Student: The target is a HAD-IB family hydrolase from Campylobacter: MNLVLFDFDGTITRDDSLLEFIAYVVGFKKFFRGIFLLSPILLAYKLKIISNNYTRRKLMKYFFAGMSVKNFNKICKKYSTTHIEDILKNSAMKKINNYKQNGDLVVIVTASLEDWLYPWCKANNLELLGTKIEKKDGVITGEIDGKNCYGIEKVRRIKETYDISKFDKIIAYGDSRGDKEMLKFADESYFRKFKD
The starting nanobody is: QVQLVESGGGLVQAGGSLRLSCAASGRTLDDDSMGWFRQAPGKEREFVAAINASGGYTYYADSVKGRFTISRDNAKNTVYLQMNSLKPEDTAVYYCAAVESRLLVLFASRYDYWGQGTQVTVSS

Predicted structure:
Amino acid sequence: MNLVLFDFDGTITRDDSLLEFIAYVVGFKKFFRGIFLLSPILLAYKLKIISNNYTRRKLMKYFFAGMSVKNFNKICKKYSTTHIEDILKNSAMKKINNYKQNGDLVVIVTASLEDWLYPWCKANNLELLGTKIEKKDGVITGEIDGKNCYGIEKVRRIKETYDISKFDKIIAYGDSRGDKEMLKFADESYFRKFKD
Amino acid sequence: QVQLVESGGGLVQAGGSLRLSCAASGRTLDDDSMGWFRQAPGKEREFVAAINASGGYTYYADSVKGRFTISRDNAKNTVYLQMNSLKPEDTAVYYCAAVESRLLVLFASRYDYWGQGTQVTVSS
Repeated sequence: MNLVLFDFDGTITRDDSLLEFIAYVVGFKKFFRGIFLLSPILLAYKLKIISNNYTRRKLMKYFFAGMSVKNFNKICKKYSTTHIEDILKNSAMKKINNYKQNGDLVVIVTASLEDWLYPWCKANNLELLGTKIEKKDGVITGEIDGKNCYGIEKVRRIKETYDISKFDKIIAYGDSRGDKEMLKFADESYFRKFKD
Repeated sequence: QVQLVESGGGLVQAGGSLRLSCAASGRTLDDDSMGWFRQAPGKEREFVAAINASGGYTYYADSVKGRFTISRDNAKNTVYLQMNSLKPEDTAVYYCAAVESRLLVLFASRYDYWGQGTQVTVSS
């Protein structure tokens, strides 16, 4: 059995899903109003004054803090089942299906929130290591629970979860700086393999 | 209180079969990954098999691969270990373990709940 690791956004999808997901959750009016109010932070990010992680945390806190967990999960399930299929790369899905047919363990390792990706992963028999959003007393706080699943954190999460010594080979697919450590960790690695 | 209770152990001749059951109470196993472990006298506890919460992935130790099958029935809140072609070296106390995780968990240290064990003895 091999352990096969896929990044999600930009690797098996054509686009980054975070902003599309936010717009879906809150609607276009609230989305554009929030982007306008957050424009100083977005400019600071574009000018490389602040990190990607900081920017993503500010976005999630602004848009999601105070939502009920039940309502958030309902929207996540609907988004997962109605929108993810439209953004997938066919060549990536073909490769994933071949690994599953060979009896390999296929894991999505992503900075995306587990909440909206998990229904799709479950339906496709994929394991998921993603960023967790904090929940307290039935409410989304907007904070990350633990660390953003990015860079070295991807490797830490993989090693914490899976006994590497039990797999014949570690194979990884990624497309960005956030995958560098995971790709280096693997026995075989593929950078930007899927072009469609 | 969460309890895991193993059953189905006993004495069997080499080449025989046993089916172990692990029944849970105090929680449902729907979101739990499950494992079977064994410990022979004077030896460290070793991994036998694991199954993730959905049942979509299983993993077996090389010493039991092709002879043992892990399965789950969430409606009965129970996990099974079908042991075929038993050998004297399979003699051990077998433990069921559980952890709240949707992922396939292979590390013994990750399991939060453990059964008391059931003795399996394989005579030559």

Tutor: Everything said here about structures and binding comes from computational prediction, not measurement.

Student: With residues numbered sequentially along each chain, what does the nanobody edit p.Tyr57Ser do?

Tutor: It comes out far behind in the prediction. Tyr57, in the CDR2 loop, lies against the target's Leu105, Asn125 and Glu127 and hydrogen bonds to the backbone of its Val106 and Asn125. With serine, no reliable binding arrangement emerges, suggesting that this design depends on the large ring. The starting design remains the parent sequence, the best so far, on which the next trial builds.

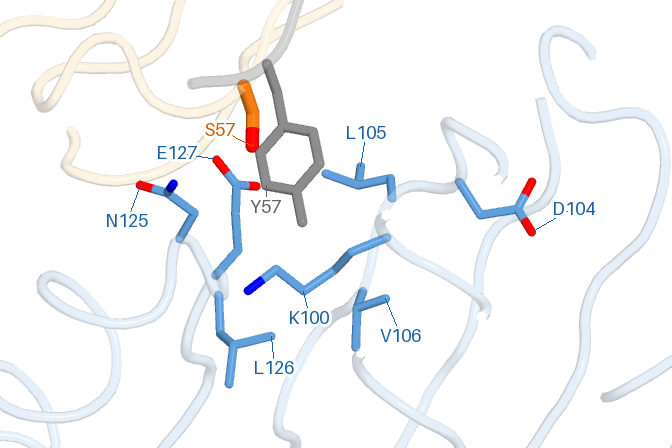
Edit p.Tyr57Ser near target Leu105, Asn125 and Glu127, with the old side chain gray, the new one orange and target residues blue. Only one of the repeated predictions is pictured each time, with dashes for its possible hydrogen bonds; the discussion ignores those that don't recur across predictions.

Student: What about p.Arg102Leu, in CDR3?

Tutor: Computed binding goes down sharply. Both side chains rest on target Tyr118, although binder Tyr57 loses its packing against target Asn125. Arginine may suit an aromatic ring better than a purely aliphatic group does, but the contacts hardly explain so large a drop.

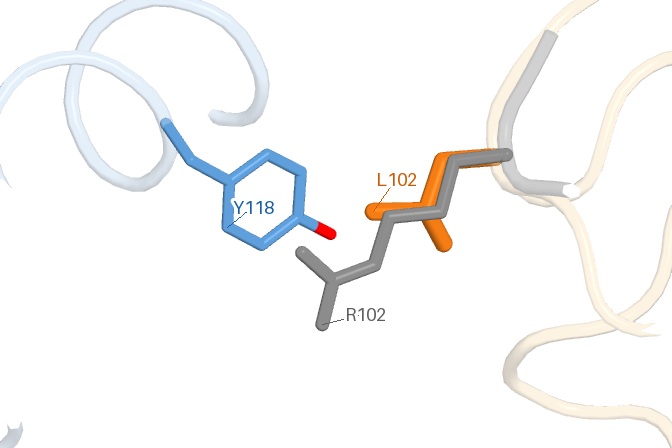
Edit p.Arg102Leu beside target Tyr118.

Student: And p.Leu106Met, in the same loop?

Tutor: That is predicted to be advantageous, and it enters the parent sequence. Leucine touches target Lys166 and Phe167, whereas methionine keeps Phe167 and reaches target Tyr162 and Asp163. Binder Leu103 also gains target Leu129, and binder Phe107 gains target Glu160. The longer, unbranched side chain probably lets the loop settle more closely.

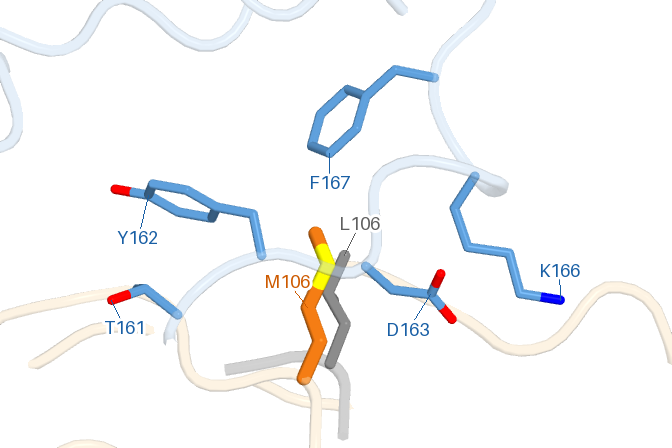
Edit p.Leu106Met among target Tyr162, Asp163, Lys166 and Phe167.

Student: How does p.Asn52Gly fare?

Tutor: It is predicted to be severely damaging. Asn52, in CDR2, hydrogen bonds to target Glu127, and with glycine the nanobody has no dependable placement. Losing the amide is a likely cause, though glycine may also loosen the loop.

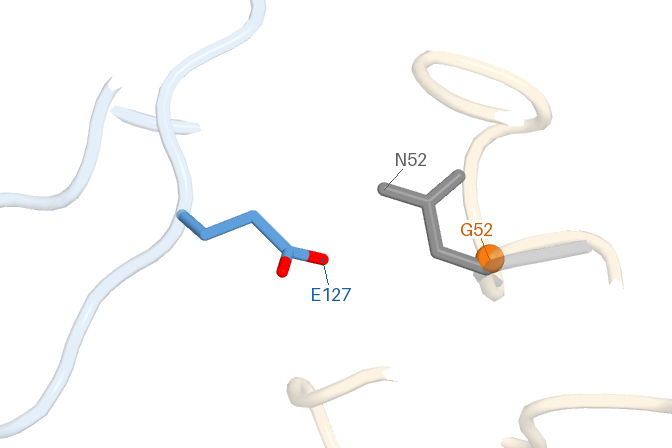
Edit p.Asn52Gly near target Glu127, with the variant laid onto the parent sequence's pose.

Student: What happens with p.Tyr59Phe + p.Leu103Ser + p.Phe107Ile + p.Arg110Ala?

Tutor: Computed binding is about unchanged, so the parent sequence stays. In CDR2, Phe59 keeps tyrosine's contacts with target Met1 and Lys166 and adds Phe167. In CDR3, Ser103 trades leucine's broad packing for a hydrogen bond to the backbone of target Leu128. Ile107 covers target Glu160 through Asp163 as phenylalanine does, while Ala110 gives up arginine's bond to the Glu160 backbone. Binder Arg102 also gains a salt bridge to target Glu114, so gains and losses may cancel.

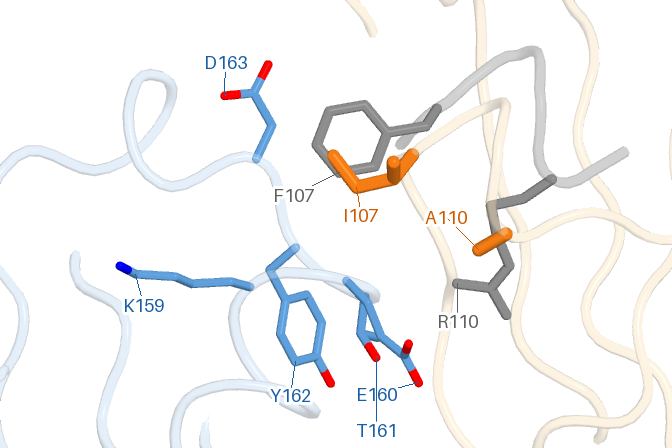
Edits p.Phe107Ile + p.Arg110Ala along target Lys159 through Asp163.

Student: What does p.Ser101Arg do?

Tutor: It falls far behind in the prediction. Neither residue at this CDR3 position holds a lasting contact with the target, yet binder Phe107 loses target Glu160 and Thr161. The effect seems indirect, with the bulky, charged arginine perhaps reshaping the loop.

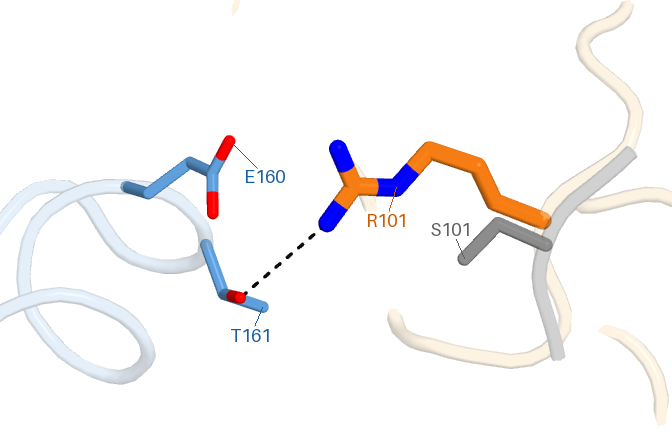
Edit p.Ser101Arg with target Glu160 and Thr161.

Student: And p.Phe107Gln + p.Arg110Ser?

Tutor: Computed binding goes down a long way. Gln107 only grazes target Asp163, where phenylalanine covers Glu160 through Asp163, and Ser110 loses the bond to the Glu160 backbone. Binder Met106 also shifts off target Tyr162 and Asp163 and onto Lys166. Since an earlier combination tolerates losing Arg110, the lost hydrophobic packing at 107 is the likelier cause, although neither edit is isolated.

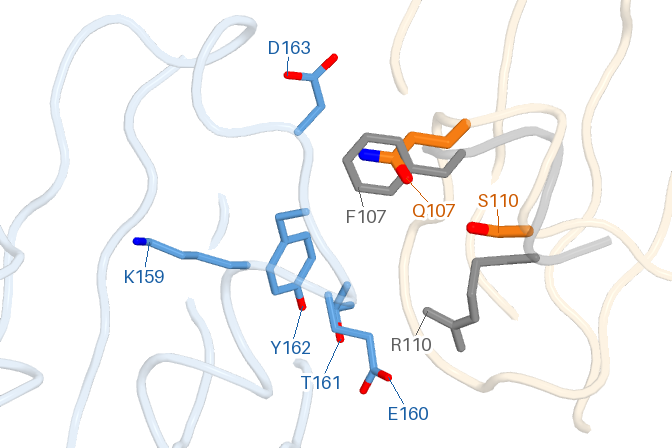
Edits p.Phe107Gln + p.Arg110Ser along target Lys159 through Asp163.

Student: How about p.Tyr57Ser + p.Leu103Gln?

Tutor: The pair comes out ahead in the prediction and joins the parent sequence. Of tyrosine's contacts, Ser57 keeps only target Glu127. Gln103 retains leucine's packing against target Glu127, Leu129 and Thr161, and its amide bonds to the Leu128 backbone. Binder Leu104 gains target Leu105, while binder Phe107 loses target Glu160. Serine alone is predicted to be very damaging in the starting design, so context evidently matters: Gln103, Met106 or both may make the ring dispensable.

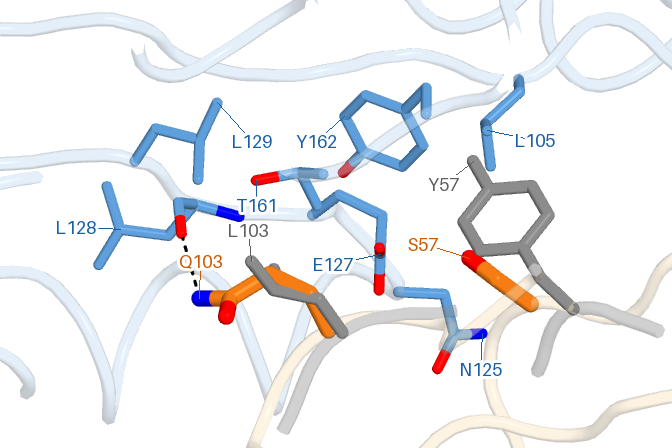
Edits p.Tyr57Ser + p.Leu103Gln near target Leu105, Glu127, Leu128 and Leu129.

Student: What comes of p.Thr58Trp + p.Tyr59Phe + p.Arg102His + p.Phe107Ile?

Tutor: Computed binding goes up, and all four edits are carried forward. Ile107 spans target Glu160 through Asp163, where phenylalanine now covers only Tyr162 and Asp163. Phe59 adds target Phe167, and His102 keeps target Tyr118. In CDR2, Thr58 merely brushes target Met1, and tryptophan finds no consistent partner. Binder Arg110 and the backbone of binder Met106 gain hydrogen bonds to target Thr161, though Gln103 loses its bond to target Leu128. The smaller isoleucine may let CDR3 sit closer, but no single edit can take the credit.

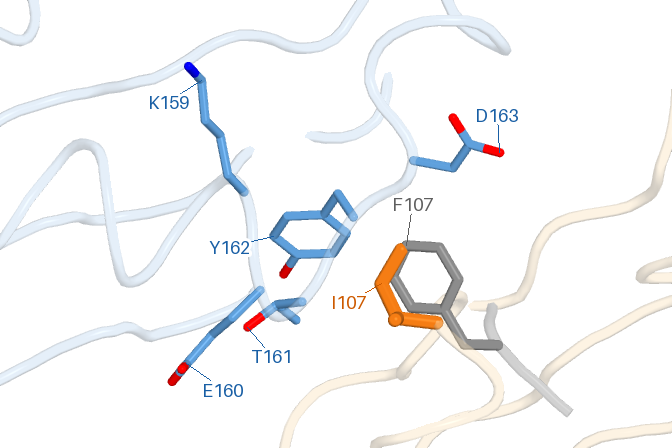
Edit p.Phe107Ile along target Lys159 through Asp163.

Student: What does p.Ile107Pro do there?

Tutor: Proline is predicted to be highly damaging. Isoleucine's fit along target Glu160 through Asp163 gives way to an uncertain complex. Proline has less reach and constrains the backbone, which could disturb neighboring binder Met106 too.

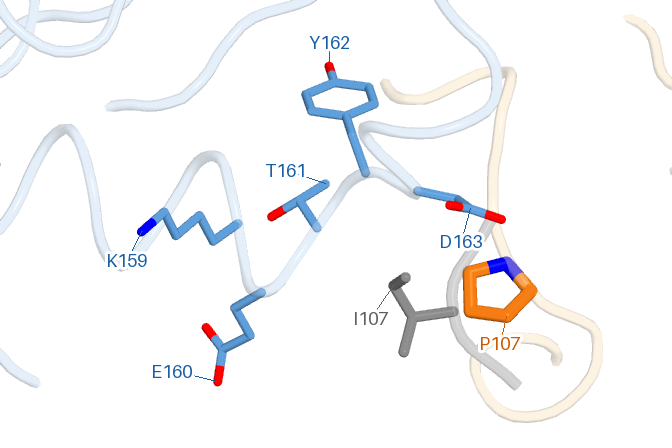
Edit p.Ile107Pro beside target Lys159 through Asp163.

Student: And p.Gln103Lys + p.Leu104His?

Tutor: In the prediction, this pair lands far behind. Gln103 contacts target Glu127, Leu129 and Thr161, while its CDR3 neighbor Leu104 nestles against target Leu105, Glu127 and Tyr162 and bonds to Glu127 through its own backbone. The variant cannot be placed reliably. A charge and a polar ring may suit this partly hydrophobic patch poorly, but their effects cannot be separated.

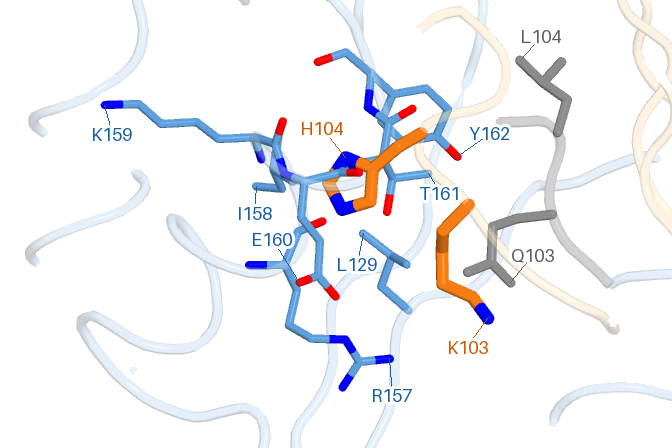
Edits p.Gln103Lys + p.Leu104His near target Leu129, Thr161 and Tyr162, with the variant laid onto the parent sequence's pose.

Student: What about p.Leu104Val?

Tutor: Computed binding goes down. Valine keeps the backbone bond and packing with target Glu127 but no longer reaches target Leu105 or Tyr162. Binder Ile107 also loses target Glu160 and Thr161, although Gln103 regains its bond to target Leu128. Leucine's extra carbon seems to help span this patch.

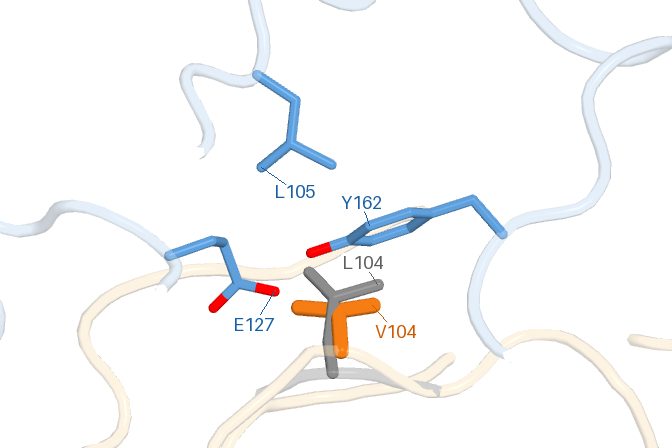
Edit p.Leu104Val among target Leu105, Glu127 and Tyr162.

Student: How does p.Ser54Ala + p.Ser57Asp + p.His102Pro + p.Leu104Phe fare?

Tutor: It is predicted to be strongly damaging. Ala54, in CDR2, still touches target Lys122, Pro102 still touches target Tyr118, and Phe104 keeps leucine's partners. Asp57 gains target Leu105 and a salt bridge to target Lys100, but puts its negative charge close to target Glu127. That repulsion, a stiffened loop or crowding by phenylalanine could each contribute.

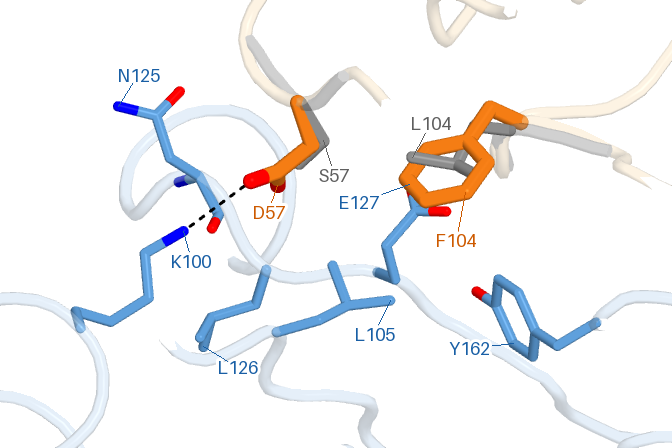
Edits p.Ser57Asp + p.Leu104Phe near target Lys100, Leu105, Glu127 and Tyr162.

Student: And p.Asn52Arg + p.Leu104Tyr?

Tutor: Computed binding drops steeply. Both original residues hydrogen bond to target Glu127, and the variant has no trustworthy bound structure. Arginine could in principle pair with glutamate, but two larger side chains may simply overfill this spot.

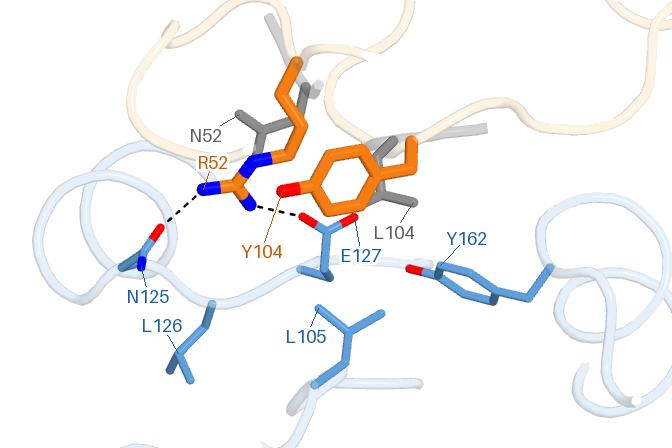
Edits p.Asn52Arg + p.Leu104Tyr near target Leu105, Glu127 and Tyr162.

Student: What happens with p.Ile107Arg?

Tutor: It comes out behind in the prediction. Arginine replaces isoleucine's packing with hydrogen bonds to the backbone of target Lys159, Glu160 and Tyr162. Binder Gln103 recovers its bond to target Leu128, but binder Met106 and Arg110 lose theirs to target Thr161, and Met106 leaves target Lys166. The new polar contacts apparently do not repay the loss of close fit.

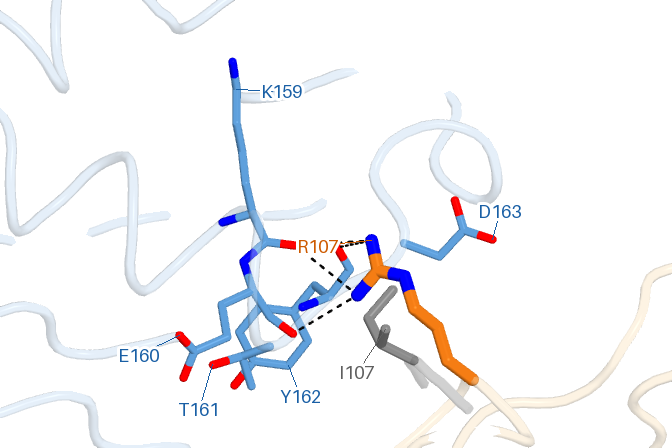
Edit p.Ile107Arg along target Lys159 through Asp163.

Student: What about p.Ser57Tyr + p.His102Arg + p.Gln103Arg + p.Met106Leu?

Tutor: The prediction puts it far behind. No convincing complex forms, so new contacts cannot be read. Three edits restore starting residues, giving up Met106 and its fit against target Tyr162 and Asp163. Only Arg103 is new, and it may be too large for glutamine's place by target Leu129 and Thr161, but this trial does not isolate it.

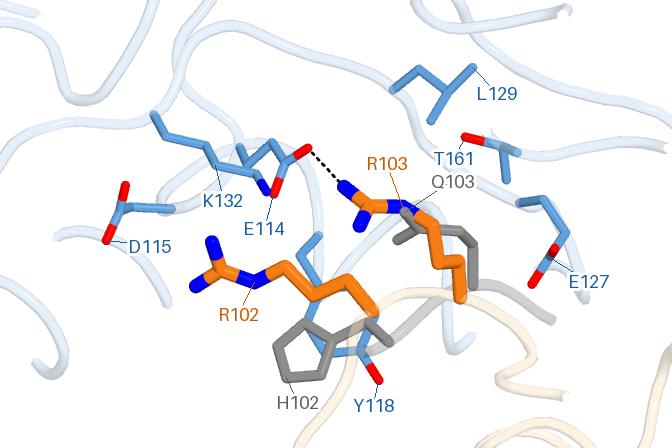
Edits p.His102Arg + p.Gln103Arg near target Glu114, Tyr118, Glu127 and Leu129.

Student: And p.Asn52Thr + p.His102Trp + p.Ile107Phe + p.Arg110Ser?

Tutor: Together they are predicted to be very damaging. They alter the residues that bond to target Glu127 and Thr161 and cover target Tyr118 and Glu160 through Asp163, leaving the nanobody's position unresolved. Phe107 is accommodated in earlier designs, whereas every variant lacking Asn52 loses a reliable placement, which makes that edit a suspect without clearing the others.

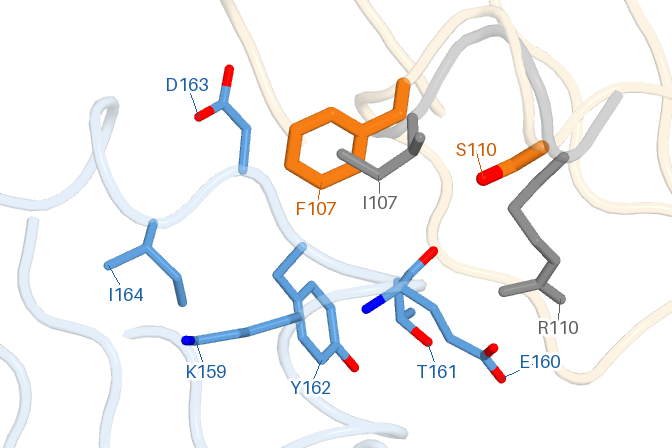
Edits p.Ile107Phe + p.Arg110Ser along target Lys159 through Ile164, with the variant laid onto the parent sequence's pose.

Student: How does p.Leu104Tyr + p.Arg110His do?

Tutor: Computed binding goes down heavily, and the parent sequence stays. Leu104's fit against target Leu105 and Tyr162 and Arg110's contacts with target Glu160 and Thr161 give way to no well-defined complex. Tyrosine may be too bulky, histidine too short, or both.

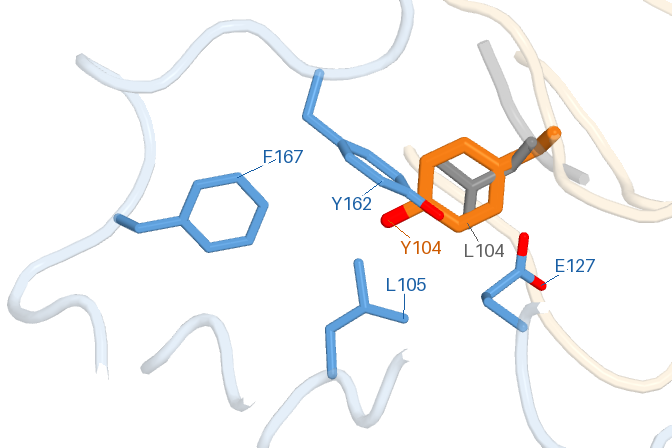
Edit p.Leu104Tyr among target Leu105, Glu127, Tyr162 and Phe167.

Student: Which design is best overall?

Tutor: The one carrying p.Tyr57Ser + p.Thr58Trp + p.Tyr59Phe + p.Arg102His + p.Leu103Gln + p.Leu106Met + p.Phe107Ile comes out far ahead of the start in the prediction, with a confidently modelled interface. Its sequence is: QVQLVESGGGLVQAGGSLRLSCAASGRTLDDDSMGWFRQAPGKEREFVAAINASGGSWFYADSVKGRFTISRDNAKNTVYLQMNSLKPEDTAVYYCAAVESHQLVMIASRYDYWGQGTQVTVSS

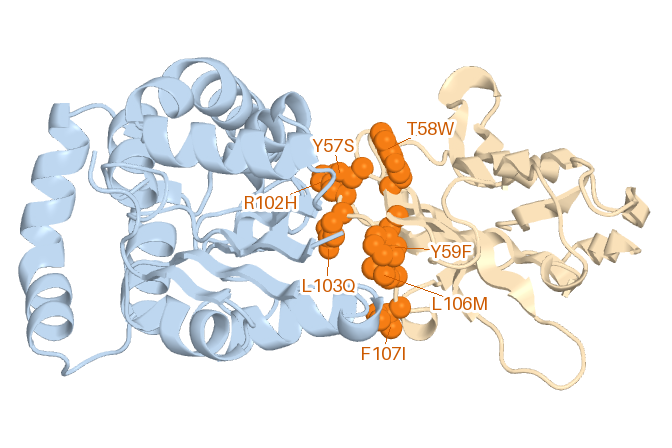
The whole final complex, with the target pale blue, the binder pale orange and side chains that differ from the start as orange spheres.

Student: So what does this target want from a binder?

Tutor: The predictions favor hydrogen bonds to target Glu127, from binder Asn52 and the backbone of binder Leu104, alongside medium-sized hydrophobic side chains in CDR3. Leucine at 104 reaches target Leu105 and Tyr162, methionine at 106 lies against target Tyr162, Asp163, Lys166 and Phe167, and isoleucine at 107 follows target Glu160 through Asp163.

Around that core, they favor glutamine at binder position 103 with a small serine at 57, an aromatic ring at 59, and histidine or arginine at 102 against target Tyr118, though these preferences rest mostly on combined edits. Binder Arg110 bonds to target Thr161 but is dispensable in one combination, and binder Trp58 has no demonstrated role.

They disfavor replacing binder Asn52, shortening Leu104, and placing arginine at 101, leucine at 102, or proline or arginine at 107. Less certainly, because other edits accompany them, they also argue against aromatic rings at 104, positive charge at 103, glutamine at 107 and aspartate at 57 beside target Glu127.